Nanobody variants against a phage HNHc domain protein

The target is an HNHc domain containing protein from an uncultured Caudovirales phage: MKRSTIRRTIKHKDPVTPGVRELVLKRDRGCIASRIGMPGLCGSQFGPSPYPTLEIDHVNNAGLGKRGPSTQENLVTLCGLHHRMKTEQGRIWRPKINDYLSELYSES

The starting nanobody, numbered sequentially along its chain, is: QVQLQESGGGLVQAGGSLRLSCAASGNLSRIILMGWYRQAPGKERELVASIVGRSLTNYADSVKGRFTISRDNAKNTVYLQMNSLKPEDTAVYYCAAIDLDIDVPYGLSGGNYDYWGQGTQVTVSS

Folding the sequences together gives this model.
Amino acid sequence: MKRSTIRRTIKHKDPVTPGVRELVLKRDRGCIASRIGMPGLCGSQFGPSPYPTLEIDHVNNAGLGKRGPSTQENLVTLCGLHHRMKTEQGRIWRPKINDYLSELYSES
Amino acid sequence: QVQLQESGGGLVQAGGSLRLSCAASGNLSRIILMGWYRQAPGKERELVASIVGRSLTNYADSVKGRFTISRDNAKNTVYLQMNSLKPEDTAVYYCAAIDLDIDVPYGLSGGNYDYWGQGTQVTVSS
Repeated sequence: MKRSTIRRTIKHKDPVTPGVRELVLKRDRGCIASRIGMPGLCGSQFGPSPYPTLEIDHVNNAGLGKRGPSTQENLVTLCGLHHRMKTEQGRIWRPKINDYLSELYSES
Repeated sequence: QVQLQESGGGLVQAGGSLRLSCAASGNLSRIILMGWYRQAPGKERELVASIVGRSLTNYADSVKGRFTISRDNAKNTVYLQMNSLKPEDTAVYYCAAIDLDIDVPYGLSGGNYDYWGQGTQVTVSS
């Protein structure tokens, strides 16, 4: 029996579900940094590694400091190193990630 | 299953040009990403150029301005036009692709591409 009343389990109105996480990881086949011209080798938040960690990034915000939706159209896979780069340089990289998503979801 | 077949490699003098082709065939559904990689003897395989969808291209710094990736409108063939070739461009060139519509097994995500070609040798003499 799961609790629906709240208090303890409310963290996010729209968390990334395990199913959506798996779909995004499979869609991207790993870190998408090289597909959008992010420099450097993949790795973790601690530096380059032949075995990078993989993280899910919310690409666009909903305004007022809120994250955008936790749907596949607003999520990408980045390794820990490149995820930190996107967070620190979002003005540069967010538009390029959106170009990537636009290509994925455009009708051909 | 998809097969990738590279062609257009060969021996060329420095300063010359080659055009590589990669034809995808088989049970195609939606190939969204294609790319060219190269591997010289004793070196790691490296990205040369990639194209996502119809128009999102990226290049290694070492080839910018000299190489152009393009894709035909039918999405079955990608090209790499290589101009102003240098001896340092000598390598086996591989085509690779991702098909968004295949169901990849969970936990096998070590590789970034679903399909690889067999490679084509490019040799640039000085």

Every structure here is computed, and every statement about binding is a prediction drawn from a modelled interface rather than a measurement.

1. What happens if the starting design, our first reference, takes leucine 33 to tyrosine in CDR1, with serine 55 to lysine and leucine 56 to tryptophan in CDR2? The variant ranks far worse and has no reliable pose. In the reference, Leu33 lies against target Arg35, Ser55 hydrogen-bonds to target Glu103, and Leu56 rests on the target's helical Asp99, Tyr100 and Glu103. The larger replacements may crowd this surface.

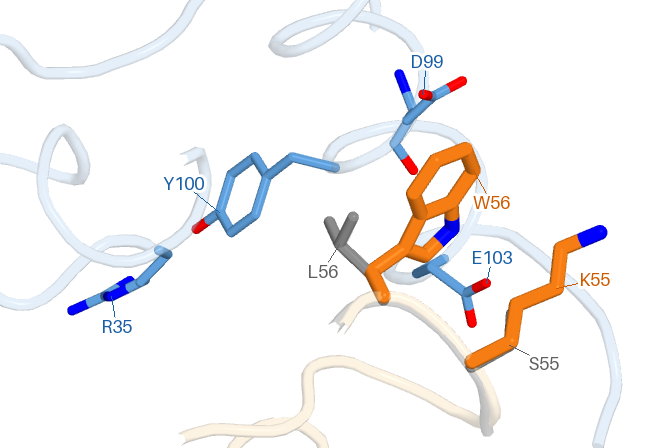
Leucine 56 to tryptophan and serine 55 to lysine, laid onto the earlier pose, with old side chains gray, new ones orange and target Arg35, Asp99, Tyr100 and Glu103 blue. Here and below, any dashes link polar atoms that lie close in one sampled model; the text counts only contacts that most of the models share.

2. How about glycine 53 to arginine in CDR2, with aspartate 103 to glutamate in CDR3? A much weaker binder is expected, with no trustworthy placement. Gly53 only grazes target Glu103, while binder Asp103 forms a salt bridge with target Lys26. Glutamate keeps that charge, so arginine's bulk is the likelier culprit.

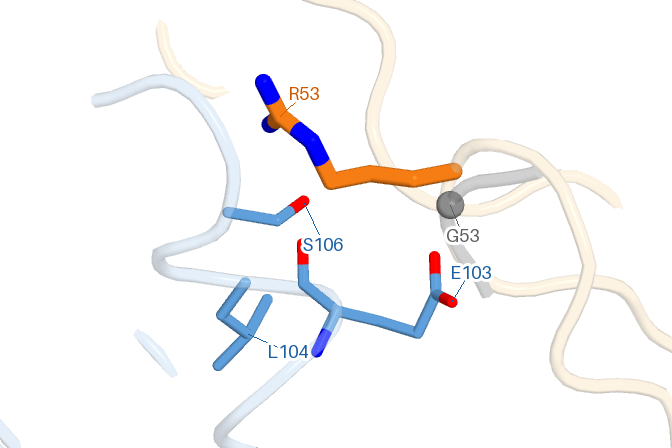
Glycine 53 to arginine, near target Glu103, Leu104 and Ser106.

3. Do valine 52 to isoleucine in CDR2 and aspartate 99 to leucine in CDR3 help? They rank far worse, leaving the pose uncertain. Val52 sits against target Tyr100 and Glu103, and binder Asp99 hydrogen-bonds through its backbone to Arg29 in a target loop. Leucine has the same backbone, but losing the acid could reshape CDR3.

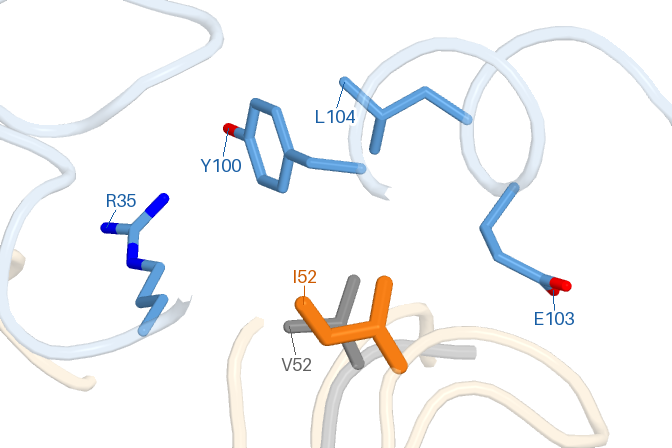
Valine 52 to isoleucine, beside target Arg35, Tyr100, Glu103 and Leu104.

4. What of valine 52 to leucine with aspartate 99 to tryptophan? This pair is expected to bind far more weakly, again without a settled pose. Both variants enlarge Val52 beside target Tyr100 and remove an acid near target Arg29, so we cannot separate the causes.

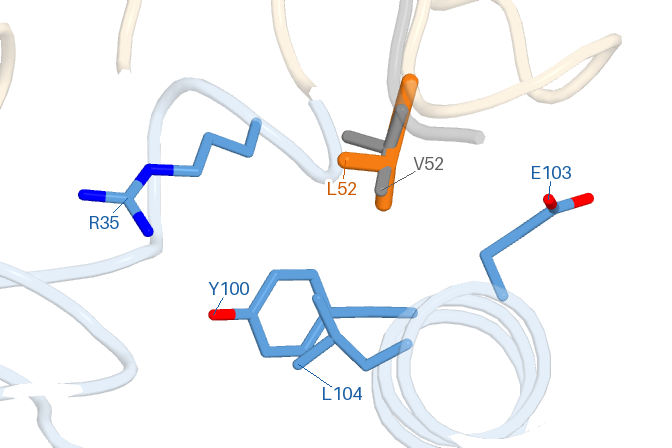
Valine 52 to leucine, beside target Arg35, Tyr100, Glu103 and Leu104.

5. Where do glycine 53 to tyrosine and arginine 54 to serine in CDR2, plus tyrosine 106 to leucine in CDR3, leave us? The variant ranks far worse and cannot be placed reliably. In the reference, Arg54's backbone bonds to target Glu103, and Tyr106 covers the target's helical Glu22 and Lys26. Bulk at binder position 53 is again a suspect.

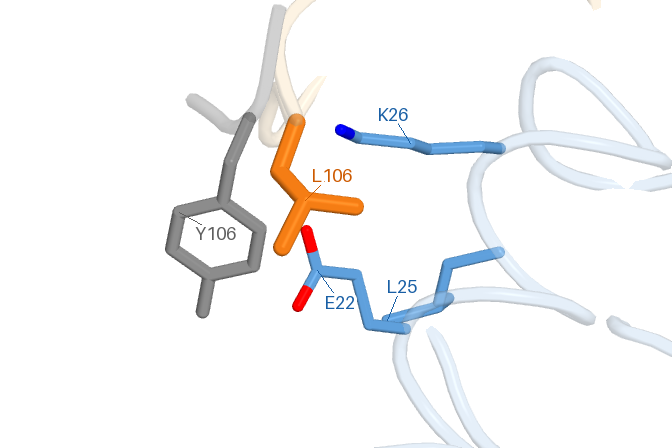
Tyrosine 106 to leucine, facing target Glu22, Leu25 and Lys26.

6. What follows from isoleucine 32 to methionine in CDR1 and glycine 111 to glutamate in CDR3? The ranking hardly moves, so the reference stays. Methionine takes over isoleucine's hydrophobic contact with target Leu104. Gly111 only brushed target Arg29, whereas Glu111 hydrogen-bonds to target Ser34, for no evident net benefit.

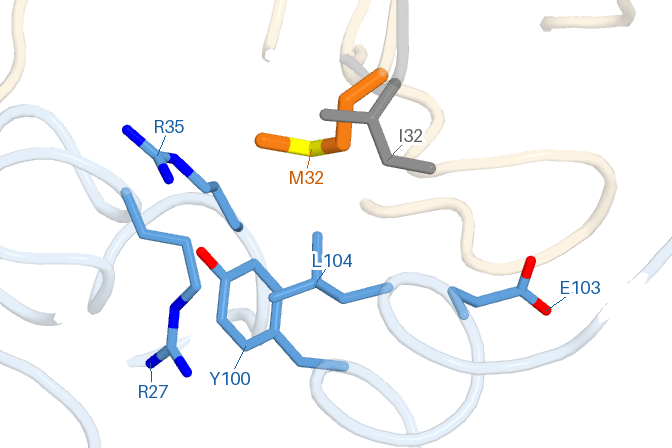
Isoleucine 32 to methionine, near target Arg35, Tyr100 and Leu104.

7. How does CDR3 respond to aspartate 103 to histidine and aspartate 114 to glutamine? Expect a far weaker binder, with no dependable pose. These aspartates form salt bridges with target Lys26 and Arg29 respectively, and largely neutral replacements probably suit that positive patch poorly.

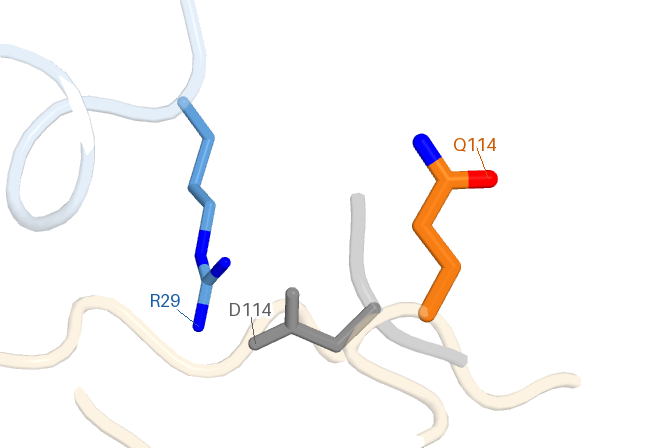
Aspartate 114 to glutamine, beside target Arg29.

8. What if we combine leucine 33 to histidine, leucine 56 to lysine and, in CDR3, isoleucine 102 to tyrosine? The variant ranks far worse, and its placement is unresolved. Ile102 scarcely reaches target Arg29, but the leucines lie against target Arg35 and Tyr100, where more polar side chains may pack badly.

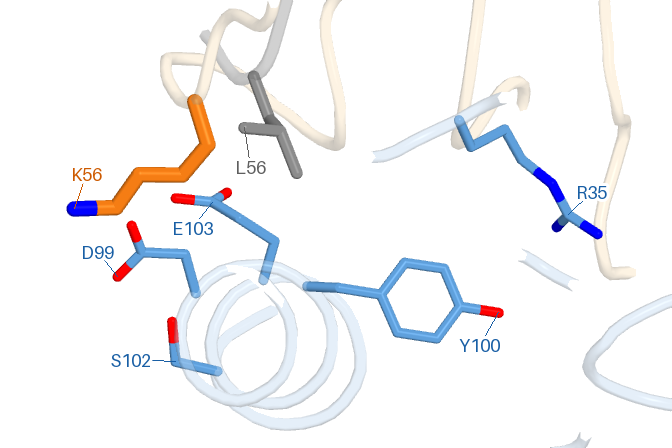
Leucine 56 to lysine, near target Asp99, Tyr100 and Glu103.

9. And valine 52 to tyrosine with aspartate 114 to proline? Predicted binding is far weaker, with no convincing pose. Tyrosine may not fit where Val52 meets target Tyr100, and proline cannot supply the salt bridge to target Arg29.

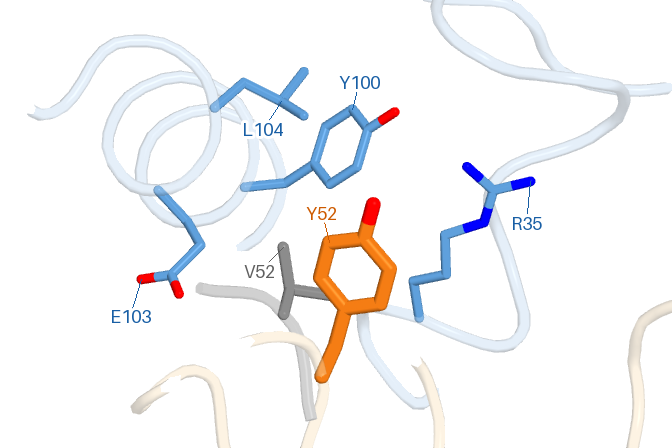
Valine 52 to tyrosine, beside target Arg35, Tyr100, Glu103 and Leu104.

10. What do serine 55 to arginine and asparagine 58 to threonine do in CDR2? This variant ranks better and becomes the reference. Serine's hydrogen bond to target Glu103 becomes a salt bridge. Thr58 keeps asparagine's bond to the backbone of target Arg35, but drops the one to Gly37 and the packing on Arg35 and Ile36. The charge pair plausibly helps, although lysine here did not rescue variant 1.

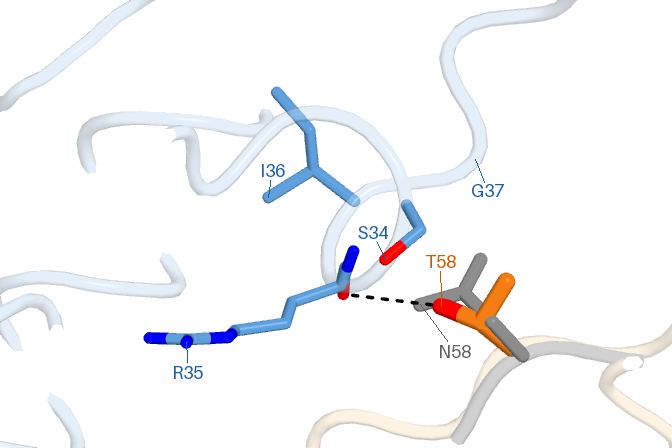
Asparagine 58 to threonine, beside target Ser34, Arg35, Ile36 and Gly37.

11. How does arginine 55 to asparagine fare alongside valine 104 to glutamate and serine 109 to glutamine in CDR3? It ranks worse. The salt bridge to target Glu103 reverts to a hydrogen bond, and binder position 104 keeps target Arg29 but loses Lys26. Gln109 newly bonds to the backbone of target Ser49 and touches Pro52, and nearby CDR3 residues gain contacts, apparently too little to compensate.

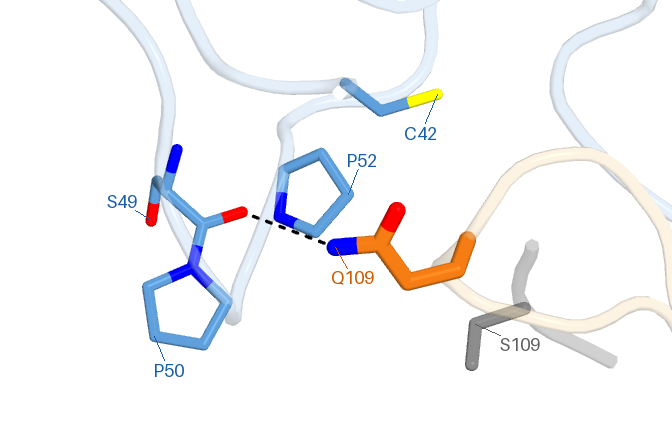
Serine 109 to glutamine, with the old binder laid onto the new pose, near target Cys42, Ser49, Pro50 and Pro52.

12. Do valine 104 to threonine and tyrosine 106 to proline matter? Predicted binding is about the same, and neither is kept. Thr104 retains target Arg29 but not Lys26, while proline trades target Glu22 and Lys26 for Leu25. Binder Gly107 and Ser109 gain contacts with target Arg29 and Cys42 as binder Arg30 loses a hydrogen bond, so the changes may cancel.

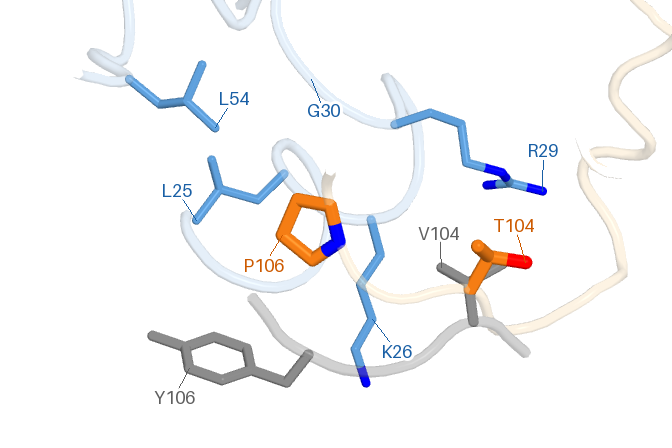
Tyrosine 106 to proline and valine 104 to threonine, with the old binder laid onto the new pose, near target Leu25, Lys26 and Arg29.

13. What comes of isoleucine 32 to leucine, leucine 33 to aspartate and glycine 53 to alanine? The variant ranks far worse and lacks a credible pose. Aspartate might seem a partner for target Arg35, but it removes the hydrophobic surface that lay against it. The contact of binder position 32 with target Leu104 may also suffer, and even alanine could be too large at 53.

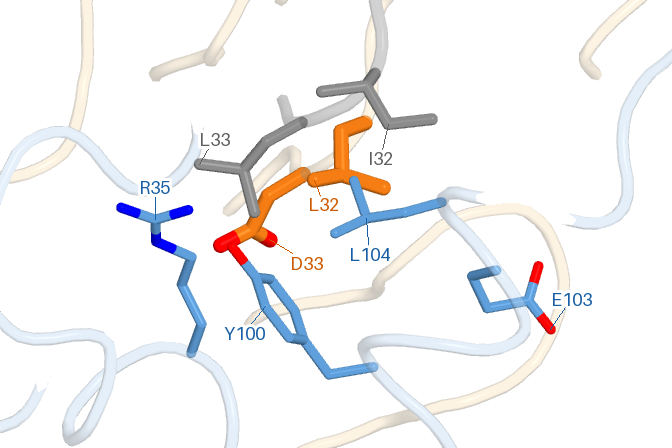
Isoleucine 32 to leucine and leucine 33 to aspartate, near target Arg35, Tyr100 and Leu104.

14. What about leucine 33 to isoleucine with serine 109 to aspartate? A stronger binder is expected, and it becomes the reference. Ile33 keeps target Arg35 and also reaches Leu104, while Asp109, like the serine, stays peripheral. Binder Val52 gains packing on target Arg35 and Glu103, Thr58 shifts its bond to the backbone of target Ser34, and binder Arg30 and Leu100 lose contacts. Isoleucine's branched shape may fit better, though it is not tested alone.

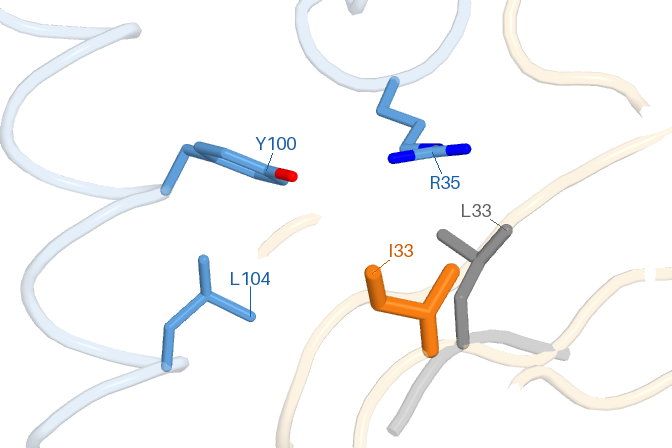
Leucine 33 to isoleucine, against target Arg35, Tyr100 and Leu104.

15. What is the effect of aspartate 103 to valine and aspartate 114 to asparagine? The variant is expected to be a weaker binder. Valine still touches target Lys26 and asparagine hydrogen-bonds to target Arg29, but both salt bridges vanish. New backbone bonds from binder Ile102 and Asn112 to Arg29 seem unable to replace them.

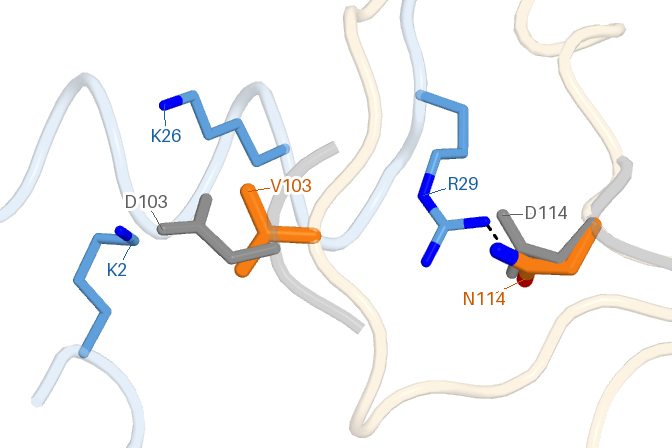
Aspartate 103 to valine and aspartate 114 to asparagine, near target Lys2, Lys26 and Arg29.

16. Where do arginine 54 to serine, valine 104 to threonine and, in CDR3, glycine 107 to leucine land? They rank better, and all enter the reference. Thr104 still lies against target Arg29, and Leu107 keeps glycine's backbone bond to it. Ser54 loses the bond to target Glu103, and binder Gly110 loses one to Arg29. These contacts do not explain the gain.

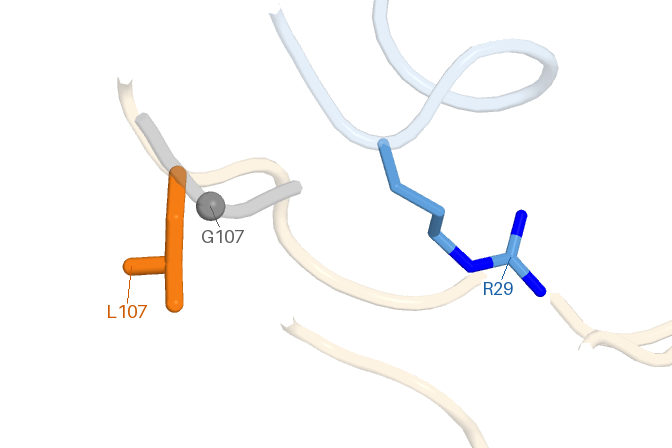
Glycine 107 to leucine, beside target Arg29.

17. Does anything change with serine 54 to glycine and, in CDR3, leucine 100 to isoleucine? The variant ranks worse. Both positions remain marginal, near target Glu103 and Arg27 respectively, and binder Thr58 even gains packing on target Ser34. The contacts offer no clear cause, though glycine might loosen CDR2.

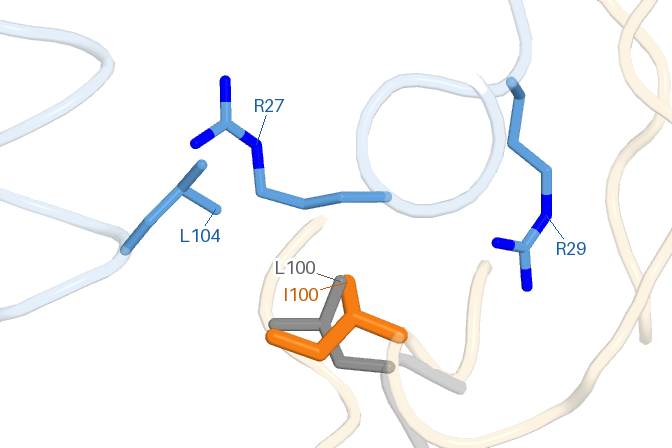
Leucine 100 to isoleucine, near target Arg27, Arg29 and Leu104.

18. How do leucine 56 to glutamate and leucine 107 to glycine perform? Expected binding is much weaker, with no firm pose. Glycine 107 already made the backbone bond to target Arg29 in the previous reference, so suspicion falls on glutamate, which puts negative charge where leucine lay against target Asp99 and Tyr100.

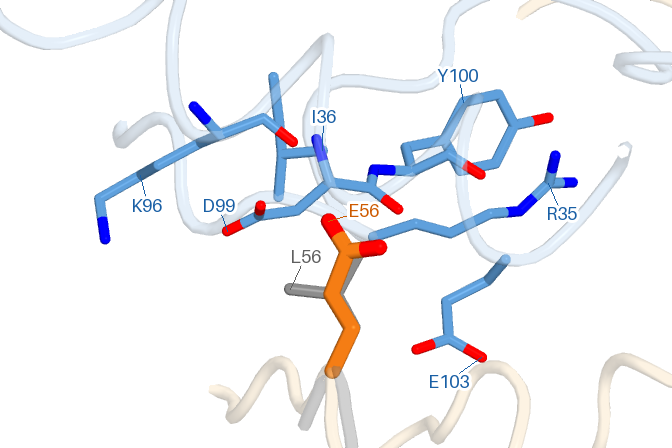
Leucine 56 to glutamate, laid onto the earlier pose, near target Asp99, Tyr100 and Glu103.

19. What results from proline 105 to tryptophan and aspartate 109 to leucine in CDR3? The variant ranks far worse. Both old residues were peripheral; tryptophan now leans on target Lys26, and leucine skims target Leu54. However, binder Tyr106 loses its packing on target Leu25, Lys26 and Arg29, suggesting that the loop has rearranged.

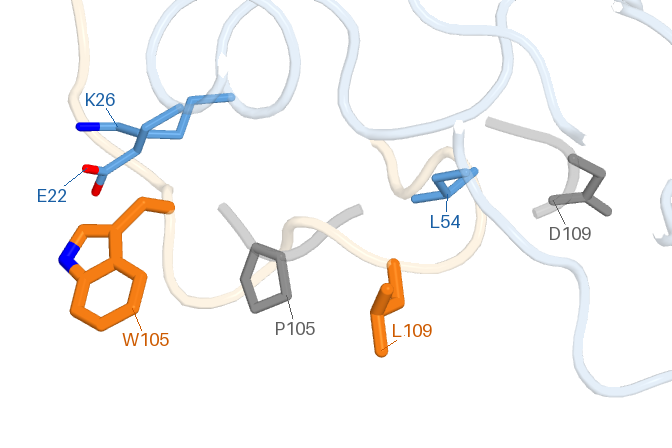
Aspartate 109 to leucine and proline 105 to tryptophan, with the old binder laid onto the new pose, near target Glu22, Lys26 and Leu54.

Variant 16 is the best overall, ranking far better than the start with a confidently predicted interface. It carries Ile33, Ser54, Arg55, Thr58, Thr104, Leu107 and Asp109: QVQLQESGGGLVQAGGSLRLSCAASGNLSRIIIMGWYRQAPGKERELVASIVGSRLTTYADSVKGRFTISRDNAKNTVYLQMNSLKPEDTAVYYCAAIDLDIDTPYLLDGGNYDYWGQGTQVTVSS

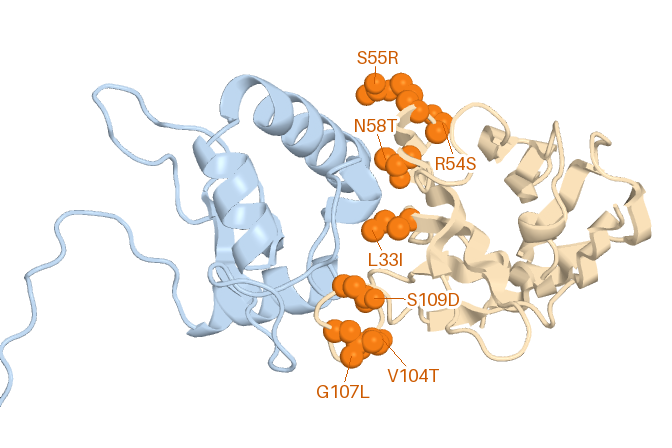
The final complex, with the target pale blue, the binder pale orange and side chains that differ from the start as orange spheres.

What does this target want? Mutations always come in groups here, so preferences at single positions are inferences. Against the target's Arg35, Tyr100 and Leu104, the predictions favor modest hydrophobic side chains, as in binder Ile32, Ile33, Val52 and Leu56. They also favor Arg55 opposite target Glu103, with Thr58 bonding to the backbone of target Ser34.

In CDR3 they favor aspartates at 103 and 114, pairing with target Lys26 and Arg29. Binder Asp99 and Leu107 hold Arg29 through their backbones, Tyr106 spans target Glu22, Leu25 and Lys26, and Leu108 rests on target Cys42, Pro52 and Leu54. The predictions argue against enlarging binder Gly53 or Val52, putting aromatic or charged residues at 33 or 56, and neutralizing the CDR3 acids that face the target's positive patch.